# Editing a minibinder against a Sutterella hydrogenase expression/formation protein

The starting design is a 91-residue minibinder that lays four strands and their loops against a hydrogenase expression/formation protein from Sutterella, possibly a single domain of it. Every effect reported here is computed from a predicted structure, and neither structures nor outcomes are measured.

Target sequence: MSRFTKVVVIDPATHPGFVRMREKEGFTEFGEAEVDAMVKAPGLKFVVFADDPNKQKETLDIVVIAPEVKKTLPQVESAWVTDTAVGRALAARWGMRKLPAVALFRGEAFLGAVEGLSDWGAYEAGLAEIASRTAPQKRTIAVLTKQAED

Starting binder: HDLEVEIRRSKNRDLRVAVVFVGDELFELRVLHIPGRPPRVFVGPGFIYERNVSFSYSPSLEVLDIYPRDNGFVVRFRVDGEEHEIYVPLQ

Here is the predicted structure of the unmutated complex.
Amino acid sequence: MSRFTKVVVIDPATHPGFVRMREKEGFTEFGEAEVDAMVKAPGLKFVVFADDPNKQKETLDIVVIAPEVKKTLPQVESAWVTDTAVGRALAARWGMRKLPAVALFRGEAFLGAVEGLSDWGAYEAGLAEIASRTAPQKRTIAVLTKQAED
Amino acid sequence: HDLEVEIRRSKNRDLRVAVVFVGDELFELRVLHIPGRPPRVFVGPGFIYERNVSFSYSPSLEVLDIYPRDNGFVVRFRVDGEEHEIYVPLQ
């Protein structure tokens, strides 16, 4: 058996891809305790919903790709990445089912996302279109309506 | 020291992952080539995994250069004072 088949255990706290995102590329990590801060942050927000890299290796690819994708949107005012332990649960709040997902929010409004690891062209064109939207996605509105009825 | 390389493809066609052993040290070099931009190399942690054991990554690999050749790139790097190069095809 090739030693290339051995499983590598990744710790997002120390893995250089995640460290670079937080320390050099300007991404703020958020978990369940911080999700309200992400939602309330103003302006156009670039939000990466990343899953546990030990369950989905594509997370290791998105941490390299997403910062370059963000640079195509100079109007982005802040950048966020999920605590990978709860990334799937957080993504579900806005109806995202395929991770990693790259989403745009404007203020509290969810504009949309490119779900699943995609090619460069798909990110560039897809996020440019999503950034042009002025209306929130219906998935986010439905969640907020339920909360208001409590 | 012995050099062993396996190239793994990503669903993102602009990215390649070179899994490299230098002796017993494991590295992952991610080569990203966005059309119209210079290629970049991102060094991931190298460690050997055994069941229920994980290692903290401590980078001991220094990327020296990346340049085009054929349908890909050559990456030059240094580990433990020794220079190596690998070929990372983009097709």

The binder's L15, R30 and F42 cover a target helix bearing L60, D61, V64 and I65. Its loop from S10 to D14 reaches the target's E58, D61 and the stretch from L117 to W120, while its I34, R37 and R40 gather around the target's E68. On another side, the binder's E4, E6, V19 and F21 rest on F4 in the target's N-terminal tail.

Each round edits the incumbent, the best design so far, and is compared with it. Edits always refer to binder residues, and they carry forward only when the result is favorable.

## The sheet and its flanking loops

Round 1 tries R13K+F42L, which is computed to be unfavorable. Lysine keeps the loop's backbone hydrogen bond to the target's D119 but loses arginine's salt bridge. On strand 4, leucine still touches the target's V64 but trades R20 for P16 and G17. The binder shifts, and strand 1 lets go of the target's F4. Either edit could be responsible.

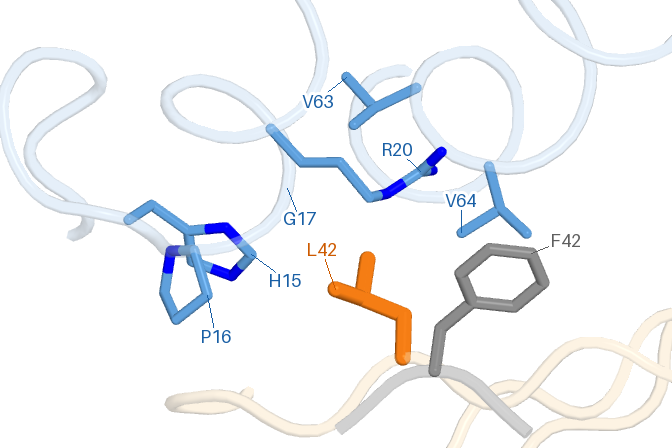
F42L beside the target's P16, G17, R20 and V64, with the old side chain gray, the new one orange and target residues blue. Only one of the repeated predictions is pictured each time, with dashes for its possible hydrogen bonds; the discussion ignores those that don't recur across predictions.

In round 2, N12H+G23D is computed to be strongly unfavorable. Histidine preserves the hydrogen bond to the target's S118 backbone and now lies against D119 and W120, while the neighboring binder residue D14 loses its bond to the W120 backbone. D23 keeps glycine's backbone bond to the target's R3. The ring may disturb one loop, or replacing a flexible glycine may strain the other, but these modest contact changes hardly explain so large a penalty.

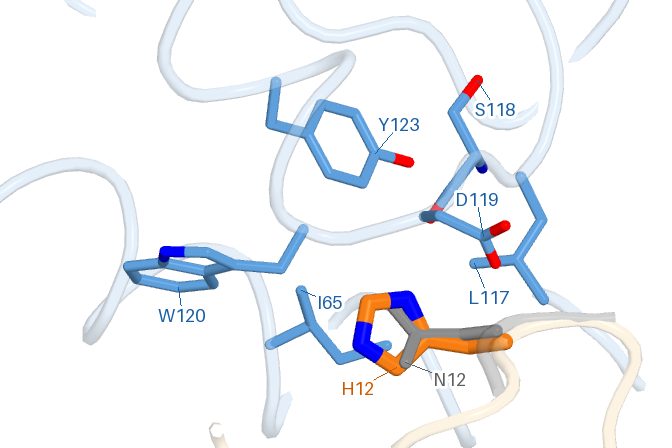
N12H among the target's I65, L117, S118, D119 and W120.

F47L, in round 3, is computed to be unfavorable. The strand 4 phenylalanine rests on the target's V8, whereas leucine finds no stable partner. The binder's R8, G23 and D24 also lose polar contacts with the target's R3 and F4. The ring probably supplies reach that leucine lacks.

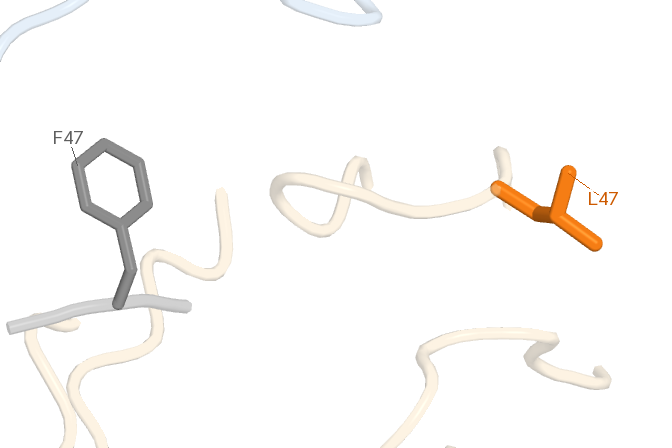
F47L, with the old binder laid onto the new pose and no target residue near enough to draw.

Round 4 pairs E28R+I34R, and the computed effect is unfavorable. Position 28 on strand 3 stays marginal, grazing the target's V8 instead of L60. At loop position 34, arginine keeps isoleucine's contact with the target's W120 and forms a salt bridge to E68, with extra packing nearby. The contacts do not explain the decline, though a third arginine beside the binder's R37 and R40 may concentrate too much charge.

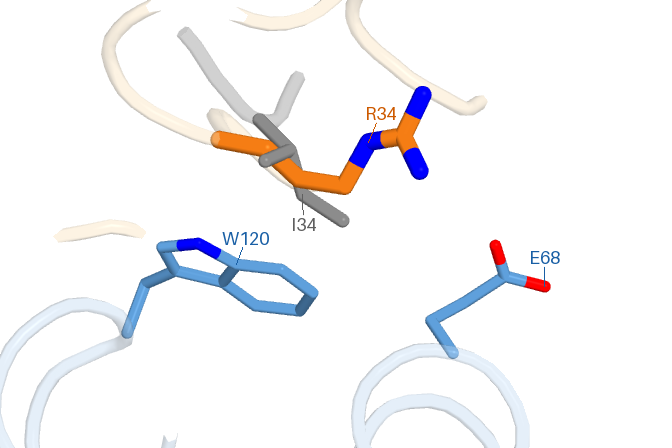
I34R with the target's E68 and W120.

For round 5, F42Y is computed to be neutral. Tyrosine retains the aromatic packing on the target's R20 and V64 and adds a hydrogen bond to E68. That bond may only repay the cost of taking the hydroxyl out of water. The starting design remains the incumbent.

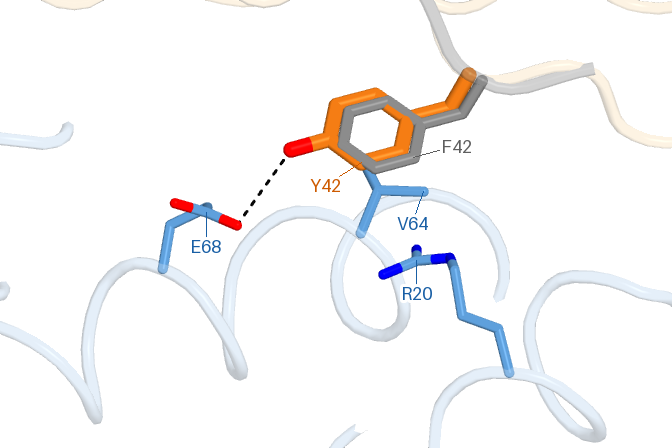
F42Y next to the target's R20, V64 and E68.

## Around the target's D61 and L117

Round 6 introduces R8V+R30I, computed to be highly unfavorable. On strand 1, R8 donates a hydrogen bond to the target's F4 backbone. On strand 3, R30 lays its long chain over the target's L60 and V64 and pairs its charge with D61. Neither short, branched replacement holds a contact, and the binder moves. Lost reach and polarity are plausible causes at both positions.

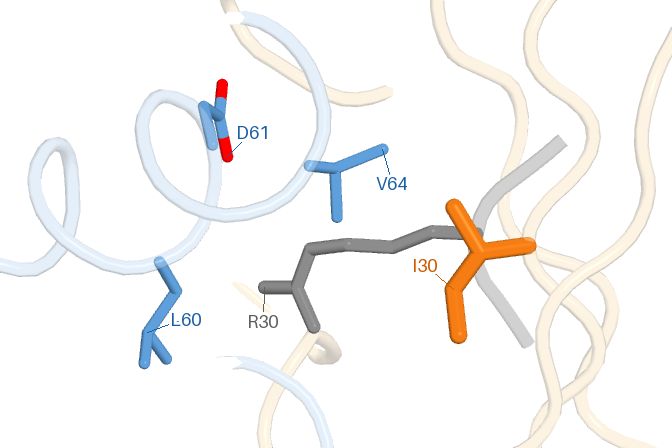
R30I with the target's L60, D61 and V64.

The computed effect of K11H in round 7 is neutral. Histidine packs against the target's E58 and L117 as lysine does, with a hydrogen bond to E58 replacing the salt bridge. This loop position apparently does not require a full positive charge.

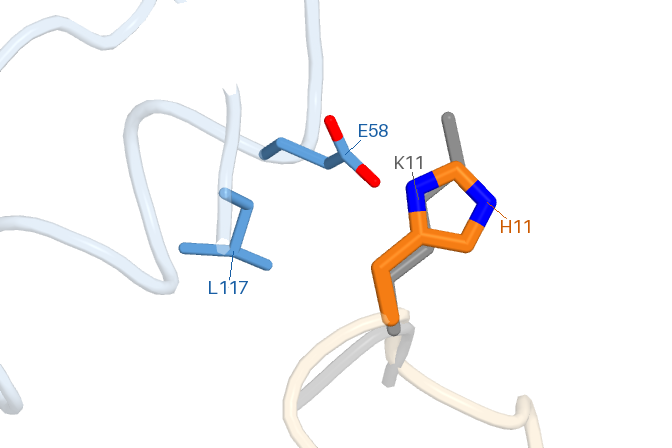
K11H beside the target's E58 and L117.

Round 8, K11R+L15Y, is computed to be strongly unfavorable. Arginine keeps the salt bridge to the target's E58 but leaves L117 and approaches the similarly charged K98. On strand 2, tyrosine retains leucine's contacts with the target's D61, V64 and I65 and adds a hydrogen bond to D61. Yet the binder is displaced, and strand 1 loses the target's F4. Both charge repulsion and the bulk of the ring could contribute.

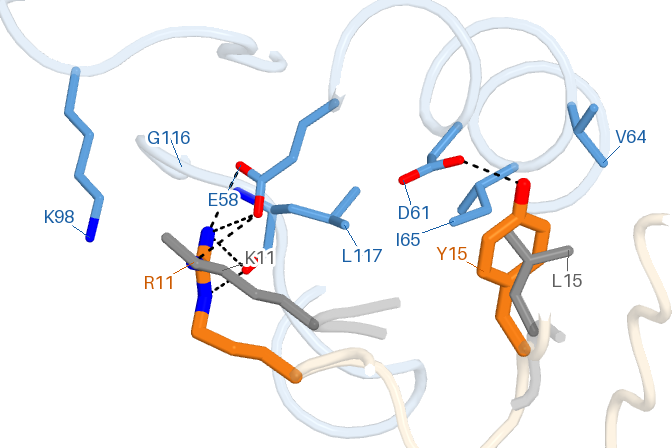
L15Y and K11R with the target's E58, D61, V64, I65, K98 and L117.

With L32N, round 9 is computed to be very unfavorable. This strand 3 leucine only brushes the target's V64, I65 and E68. Asparagine does pack on V64, but the binder repositions and its E4 and E6 lose their hold on the target's tail. A polar amide probably suits this largely nonpolar spot poorly, and it may also weaken the strand. A residue can matter even when its contacts look light.

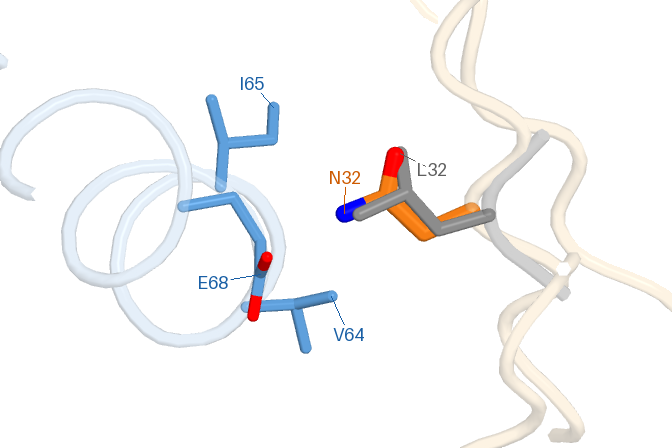
L32N facing the target's V64, I65 and E68.

Round 10 makes R30E, which is computed to be unfavorable. Glutamate still touches the target's V64, but it gives up L60 and puts a negative charge beside D61, where arginine forms a salt bridge. The binder's R8 takes up D61 and loses its bond to the target's F4 backbone. This single edit suggests that the long, positive side chain at position 30 is valuable in itself.

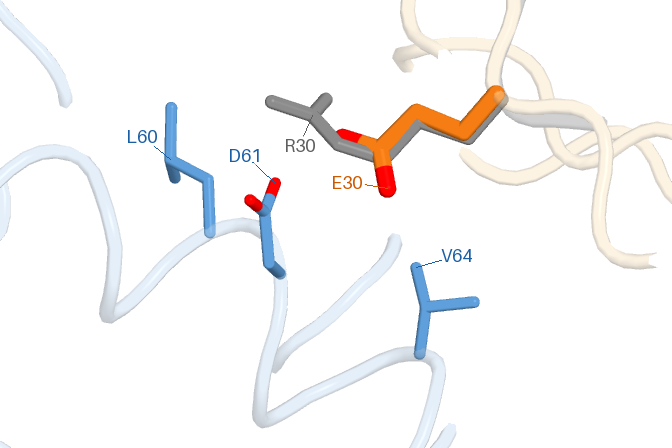
R30E near the target's L60, D61 and V64.

In round 11, N12M is computed to make no appreciable difference. Methionine gives up asparagine's hydrogen bond to the target's S118 backbone and its L117 contact, but keeps I65 and spreads onto D119 and W120. Packing seems able to substitute for the polar bond. The incumbent is still the starting design.

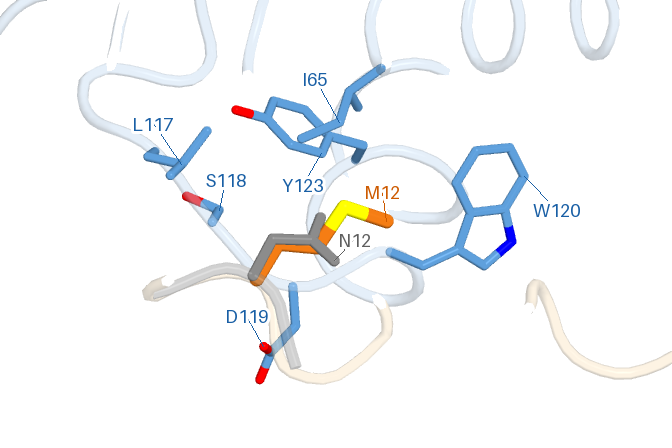
N12M among the target's I65, L117, S118, D119 and W120.

## Strand 2, strand 4 and neighboring positions

Round 12 combines V17I+F21L and is computed to be favorable. Both edits lie on strand 2. Isoleucine, like valine, only skims the target's D61, and leucine gives up phenylalanine's packing on the target's R3 and F4. The polar tail contacts lost in round 3 disappear here too, so they are evidently dispensable. The contacts do not account for the gain, and neither edit can be credited alone. Both enter the new incumbent.

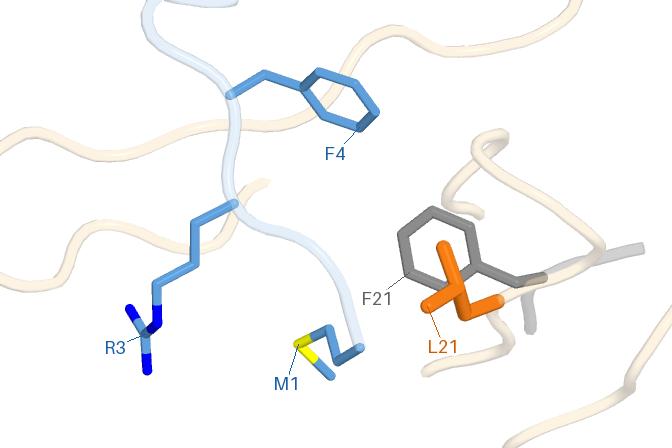
F21L with the target's M1, R3 and F4.

L15K+R30M, in round 13, is computed to be severely unfavorable. The prediction no longer places the binder with confidence, so new contacts cannot be read. The edits put a charge where leucine covers the target's V64 and I65, and remove the charge that pairs with D61. Disturbing both kinds of complementarity on one helix is a likely cause, though the two shares cannot be separated.

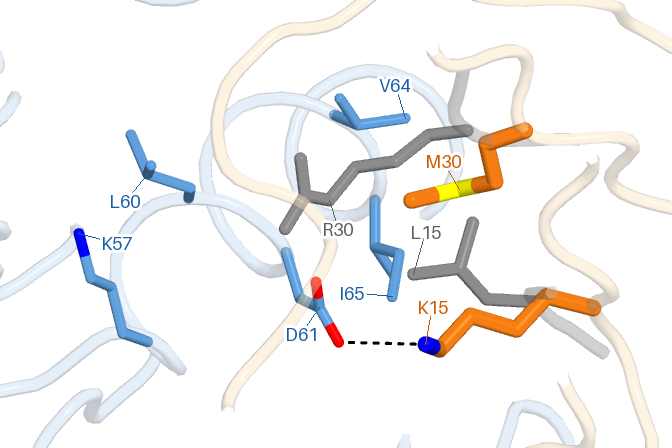
R30M and L15K with the target's K57, L60, D61, V64 and I65.

For S54V in round 14, the computed result is unfavorable. The incumbent's loop serine lightly touches the target's V7. Valine packs on the target's F4 instead, and the binder's L32 gains contact with the target's E68. These additions leave the decline unexplained, although a branched, nonpolar residue may suit the loop less well.

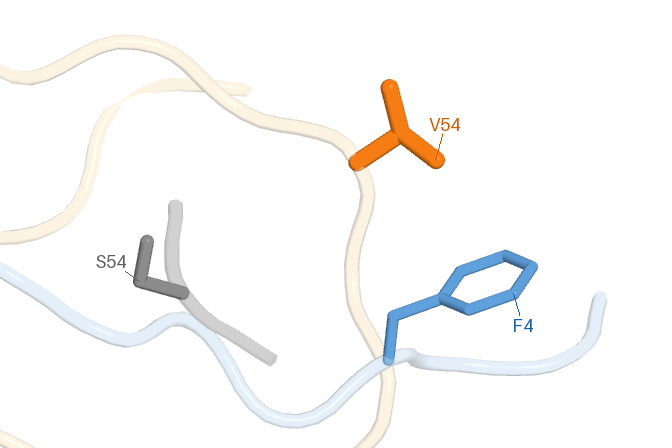
S54V and the target's F4, with the old binder laid onto the new pose.

Round 15 tests G46A, computed to be favorable. The strand 4 glycine just grazes the target's V8, and alanine has no lasting target contact. Elsewhere, the binder's L32 replaces L15 against the target's V64, and its Y57 settles on the target's T14. The benefit is probably indirect, perhaps because alanine restricts a flexible backbone. G46A joins the incumbent.

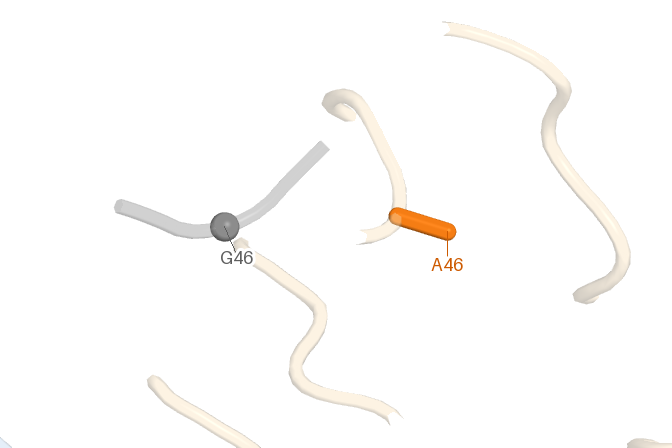
G46A, with the old binder laid onto the new pose and no target residue close enough to show.

In round 16, N12T is computed to be neutral. Threonine keeps the hydrogen bond to the target's S118 backbone, adds one to D119 and exchanges I65 for L117, which the binder's K11 releases. The trades appear to cancel, and the incumbent keeps its asparagine.

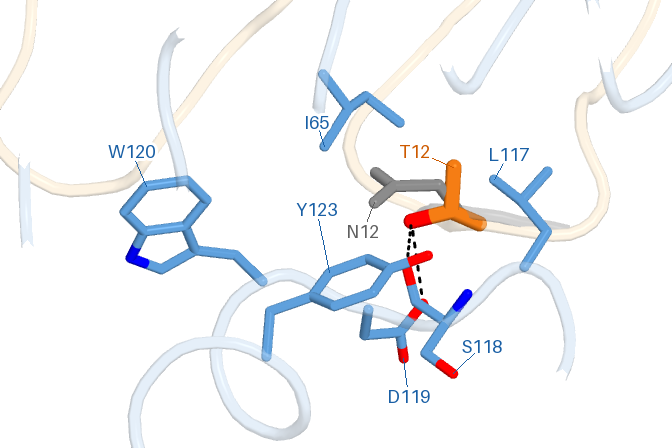
N12T with the target's I65, L117, S118, D119 and W120.

## What the target wants

The best design carries V17I+F21L+G46A. It is computed to be favorable relative to the start, with a confidently predicted interface.

Final binder: HDLEVEIRRSKNRDLRIAVVLVGDELFELRVLHIPGRPPRVFVGPAFIYERNVSFSYSPSLEVLDIYPRDNGFVVRFRVDGEEHEIYVPLQ

In this model the binder's L21 does touch the target's F4, and its R8 again bonds to that residue's backbone, so individual tail contacts deserve cautious reading.

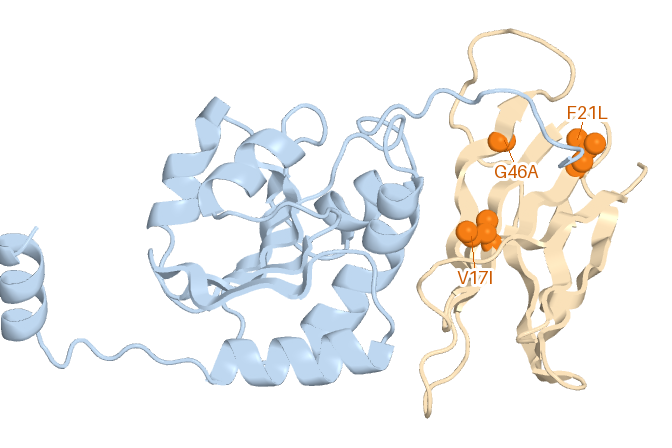
The final complex, with the target pale blue, the binder pale orange and side chains that differ from the start as orange spheres.

The predictions favor a mixed surface over the target's D61 helix. Binder position 30 suits arginine, which covers the target's L60 and V64 while pairing with D61. Leucine suits position 32 and is the safest choice at 15, although replacements there are tested only in pairs. Aromatic rings at 42 and 47 reach the target's R20 and V64, and its V8, respectively, with tyrosine tolerated at 42.

The loop facing the target's E58 and L117 to W120 allows some variety: lysine or histidine at 11, and asparagine, methionine or threonine at 12. Away from the main contacts, the predictions favor alanine at 46, and isoleucine at 17 together with leucine at 21. They disfavor an acid at 30, a polar amide at 32, leucine at 47 and valine at 54. An extra hydrogen bond or salt bridge is not enough reason to expect tighter binding, especially when the binder shifts away from the target's F4.